# Mutating a minibinder against 6-carboxy-5,6,7,8-tetrahydropterin synthase

The target is bacterial 6-carboxy-5,6,7,8-tetrahydropterin synthase.

Target sequence: MKVVKSFSFDIAHMLDCHDGKCKNLHGHTYRLEVEISGELIQDGPKEGMIMDFSDLKQAVKQWIVDPMDHAFLYNTKSEREVALAEMLEGWDLKTYALDCRTTAEAVSYHIYHVLREQGNLPVTRIRLWETPTSYSEYEGE

Starting binder sequence: GSKRENNFILRKRAVYILATAKSMDDFERLLQEQKDIRVPGVVFTPKMIKEMRKLARRMLRMQ

Every structure and every verdict on binding here comes from prediction, not measurement.

## Helices 1 and 3 of the binder

What happens when helix 1 takes R13K and A14V?

Result: Predicted affinity increases, and both mutations carry forward. Binder A14 touches target W91, while the larger valine also reaches target L88, although binder L18 and F44 lose contact with target M87 and W91, respectively. Position 13 has no stable partner either way, so fuller hydrophobic packing at 14 is plausible, but the pair shares the credit.

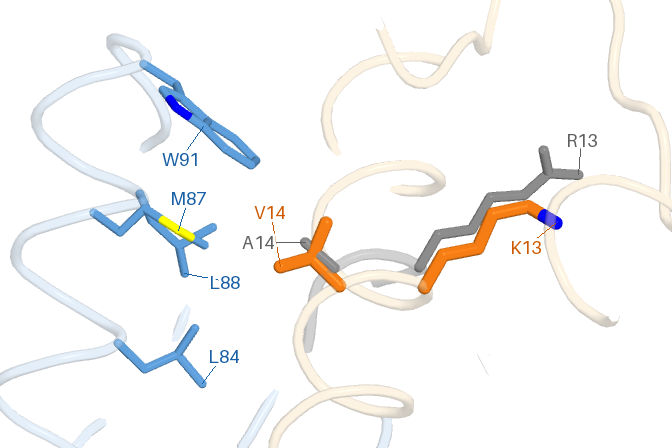
A14V and R13K near target L88 and W91, with old side chains gray, new ones orange and target residues blue. Here and below, any dashes link polar atoms that lie close in one sampled model; a bond that most other predictions lack is treated as absent in the text.

How about R4E in helix 1 with E51D in helix 3?

Result: The mutant scores level with the best design so far and is set aside. Position 4 trades its salt bridge with target D69 for a like-charge encounter, while the shorter D51 keeps the hydrogen bond to target W91 and adds packing against it and M87.

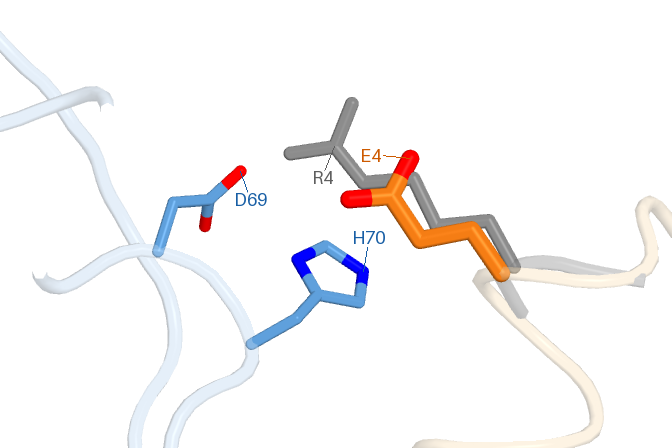
R4E beside target D69 and H70.

What do N7K in helix 1 and M59Q in helix 3 do?

Result: Predicted affinity decreases sharply. K7 still rests on target L93, and Q59 stays against target R80, adding a hydrogen bond to its backbone. Binder M62 loses touch with that arginine, but these small changes hardly explain the drop.

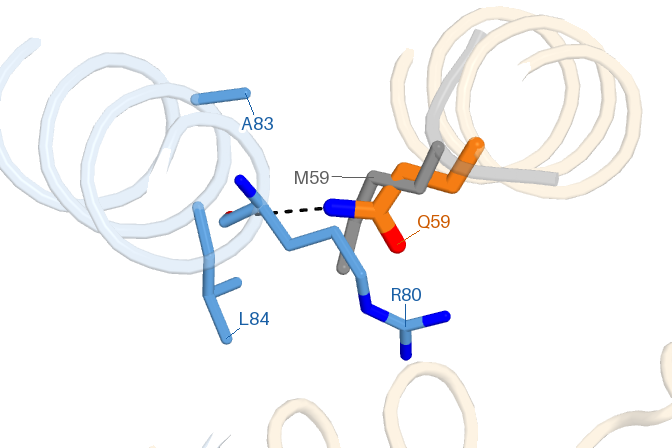
M59Q with target R80, A83 and L84.

And Y16F in helix 1, paired with M62H in helix 3?

Result: This mutant scores below the best design so far. F16 preserves the contact with target H26, whereas H62 gives up methionine's packing against target E79 and R80. That loss may be responsible, though neither mutation is tested alone.

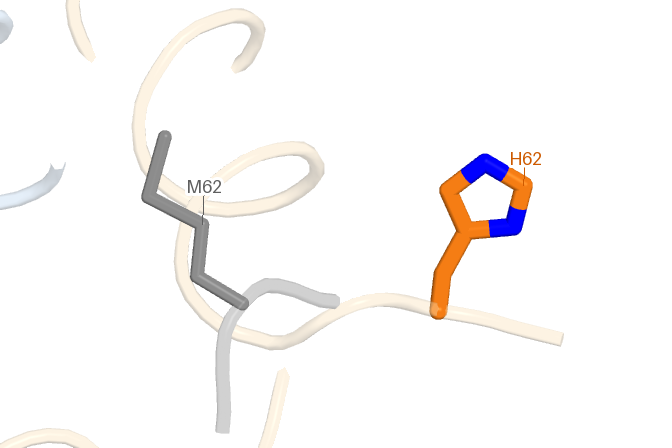
M62H, with the old binder laid onto the new pose.

## Around target M14, R80 and W91

What follows from A19E in helix 1 and M48V in helix 3?

Result: Predicted affinity decreases steeply, and the binder cannot be placed reliably. Beforehand, A19 meets target M14 and M48 meets target W91. A charge in the first nonpolar contact or a shorter side chain in the second could be the trouble.

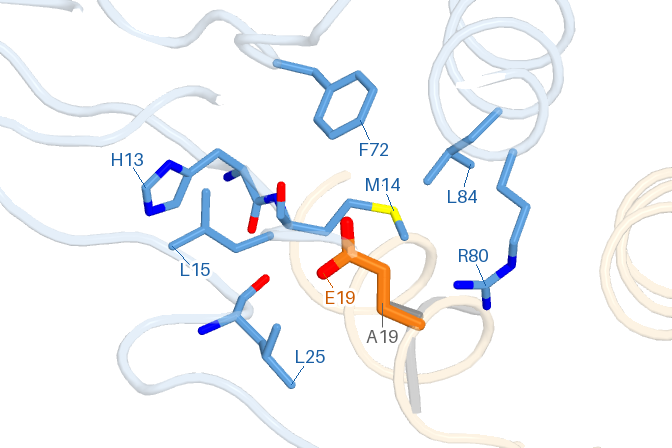
A19E, laid onto the earlier pose, near target M14, L25 and F72.

How do two leucines fare, E51L in helix 3 and Q63L in the binder's tail?

Result: They score far below the best design so far, with no trustworthy model of the complex. Leucine cannot make E51's hydrogen bond to target W91, a possible cause, though replacing Q63 beside target R80 may contribute.

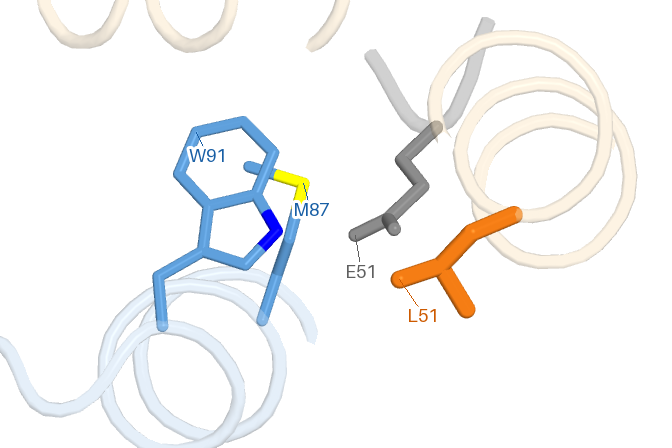
E51L beside target M87 and W91.

What about T20Y in helix 1 with M62G in helix 3?

Result: There is a large decrease in predicted affinity. Position 20, previously without a stable partner, now hydrogen-bonds to the backbone of target K23, and binder L10 reaches target L93. Glycine, however, loses the packing against target E79 and R80 and tends to destabilize helices, which may outweigh those gains.

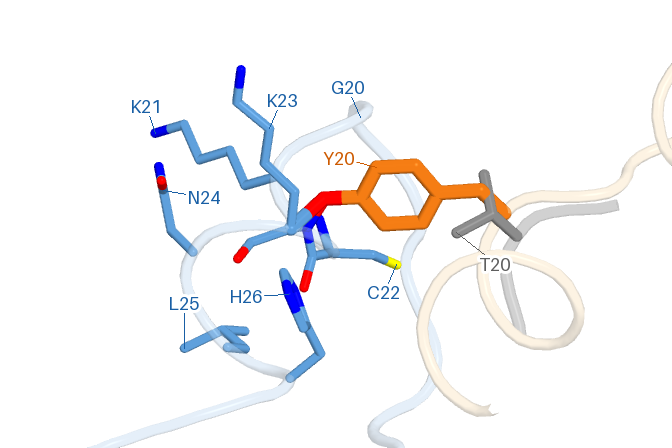
T20Y near target K23 and its neighbours.

What does E51F do alone?

Result: Predicted affinity decreases greatly, and no dependable binding arrangement emerges. Here position 51 is solely responsible. An aromatic ring might seem a natural partner for target W91, but it cannot replace glutamate as an acceptor for the tryptophan's NH, and that bond probably matters more.

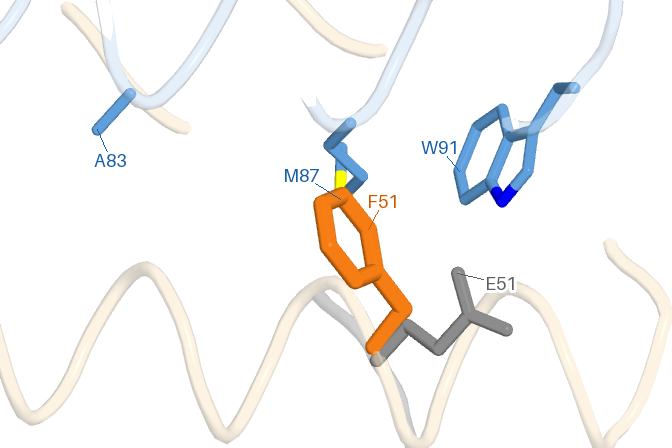
E51F, laid onto the earlier pose, near target A83, M87 and W91.

Where do K12L in helix 1 and E51Y land together?

Result: They score well below the best design so far, a large drop. The binder shifts, and position 12 goes from grazing the target to lying against its L25, F72 and L88. Binder F8 and V15 gain contacts too. Yet Y51 swaps the bond to target W91 for packing on M87, and binder R4, N7 and R11 lose interactions. New hydrophobic contacts evidently need not compensate for what they displace.

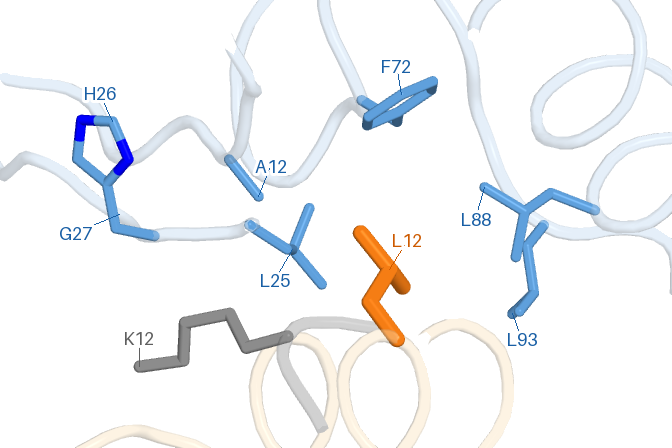
K12L among target L25, F72 and L88.

## The ends of the binder and target F72

Does R4N, near the start of helix 1, change anything?

Result: Predicted affinity holds steady, and R4 stays. Asparagine loses the salt bridge to target D69 and only brushes H70. Either that bridge contributes little, or removing a positive charge near target K94 offsets its loss.

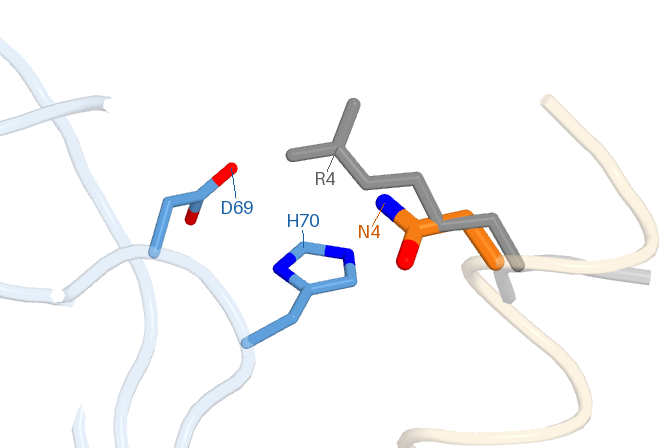
R4N next to target D69 and H70.

What if the tail takes Q63W?

Result: The mutant scores about the same and is not kept. Tryptophan leans on target R80 just as glutamine does, finding no new partner for its large ring, while binder R11 slips off target A71.

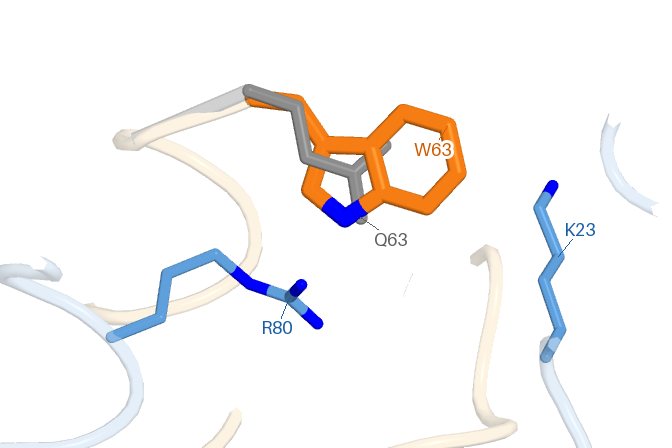
Q63W with target K23 and R80.

How does helix 1 respond to R11I?

Result: The mutant scores above the best design so far and replaces it. Arginine hydrogen-bonds to the backbones of target H70 and K94 and touches A71, F72, L88 and L93. Isoleucine retains only F72 and L93, but binder F8 gains target A12 and binder L10 gains target L93. A compact hydrocarbon probably suits this greasy patch because it avoids the cost of partly burying a charge.

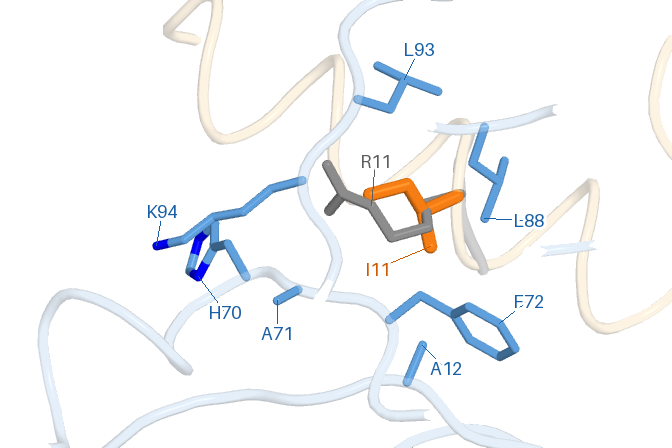
R11I among target H70, F72, L93 and K94.

With I11 in the binder, what does M62R bring to helix 3?

Result: Predicted affinity is essentially unchanged, so M62 remains. A salt bridge to target E79 replaces packing against E79 and R80. Binder R4 also loses a hydrogen bond to target H70, and Q63 leaves target R80. The trade appears even.

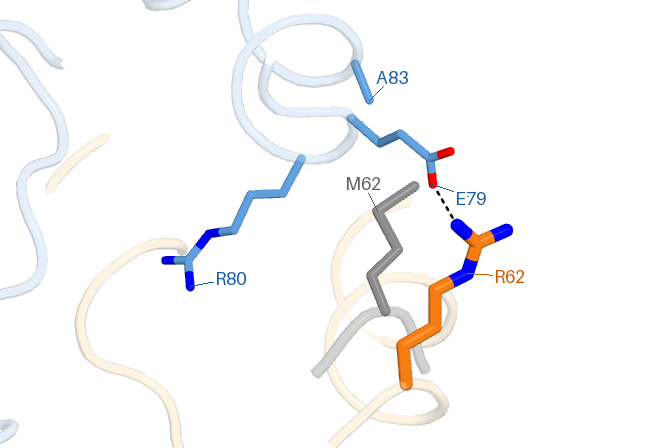
M62R near target E79, R80 and A83.

## The target's strands, loops and W91

What comes of combining F8Y in helix 1 with E51I?

Result: Predicted affinity decreases drastically, leaving the binder's placement uncertain. F8 normally lies across target D10, I11, A12 and H70, where an added hydroxyl might fit poorly. Isoleucine also cannot hydrogen-bond to target W91, which could suffice, judging from E51F.

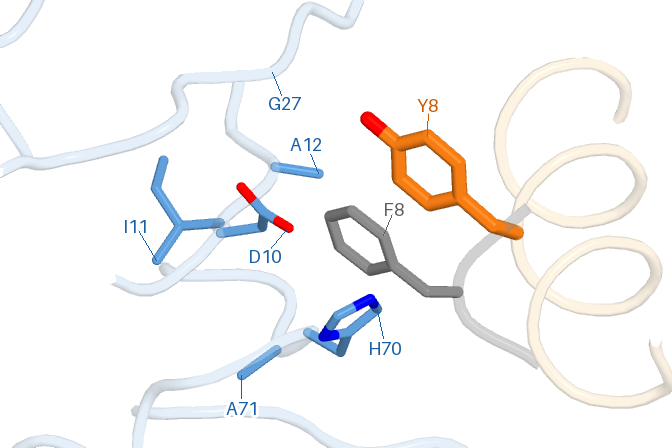
F8Y with target D10, I11, A12 and H70.

And A19S alone, in helix 1?

Result: It roughly ties with the best design so far, which keeps alanine. Serine maintains the contact with target M14, suggesting that a little polarity is tolerated on a small side chain.

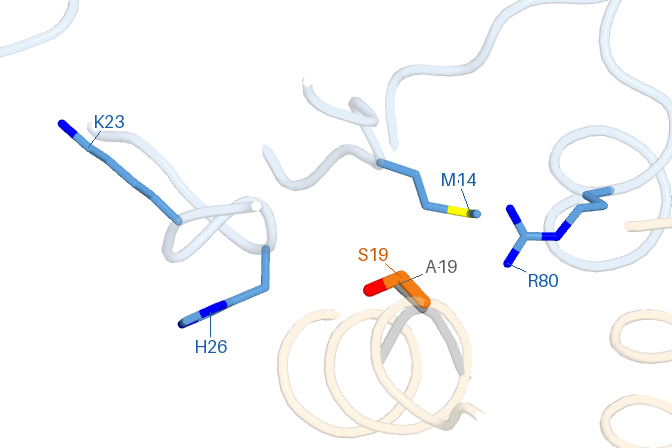
A19S near target M14 and H26.

How do K12E in helix 1 and R58Q in helix 3 fare?

Result: Predicted affinity hardly moves, and neither is adopted. Before and after, position 12 only skims target A12 and position 58 only skims target A83, while E12 adds a glancing contact with target G27. Their charges probably matter little at such loose contacts.

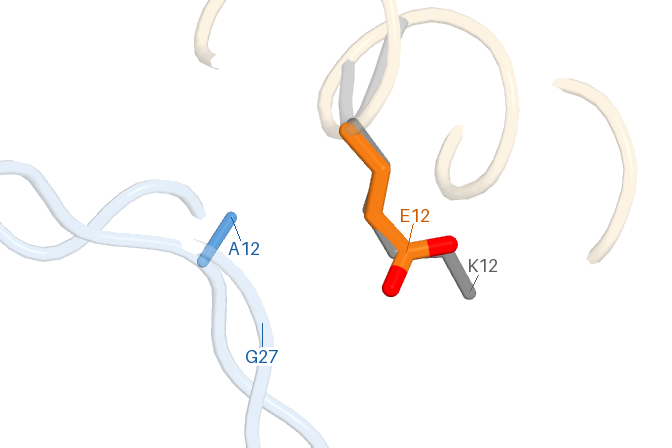
K12E beside target A12 and G27.

What does E51D do by itself?

Result: The mutant scores on a par with the best design so far, so E51 stays. Aspartate preserves the hydrogen bond to target W91 and adds packing there and on M87, while binder Q63 loses target R80. This supports the idea that the carboxylate matters more than side-chain length.

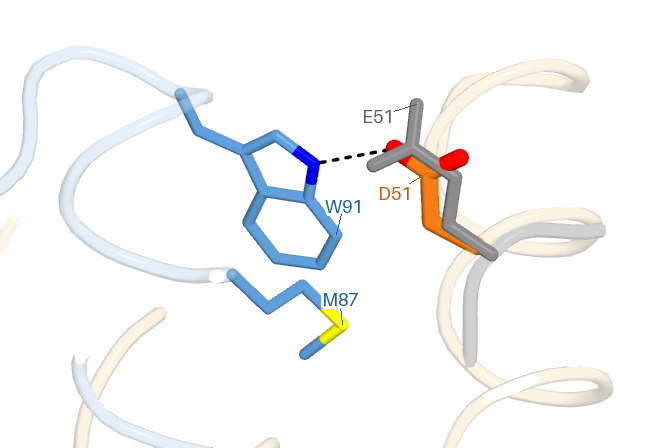
E51D next to target M87 and W91.

## The whole interface

The best design overall carries R11I, R13K and A14V, and its predicted affinity is far above that of the starting binder.

Final sequence: GSKRENNFILIKKVVYILATAKSMDDFERLLQEQKDIRVPGVVFTPKMIKEMRKLARRMLRMQ

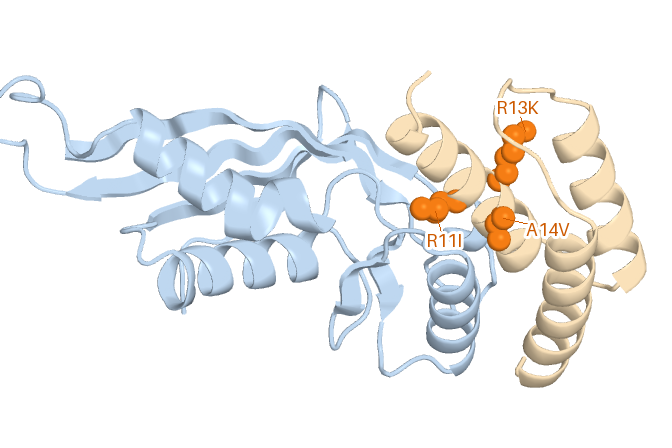
The final complex, with the target pale blue, the binder pale orange and the mutated side chains as orange spheres.

The predictions favor a hydrophobic face on binder helix 1: isoleucine at 11 against target F72 and L93, and probably valine at 14 against target L88 and W91. Binder F8, V15 and Y16 extend that face, and M48, M52, L55 and M59 supply packing from helix 3, though none is tested alone.

At binder position 51, they favor glutamate or aspartate, able to accept a hydrogen bond from target W91. Every mutant with a hydrophobic or aromatic residue there has much lower predicted affinity. Position 19 accommodates a small alanine or serine, and position 62 a long methionine or arginine that reaches target E79.

Glutamate at 19, histidine or glycine at 62, and N7K with M59Q are best avoided, though that evidence comes from paired mutations. Binder positions 4, 12, 58 and 63 each tolerate some change without predicted gain. Throughout, extra contacts alone are a poor guide, and the predictions seem to favor side chains whose chemistry matches their patch of the target.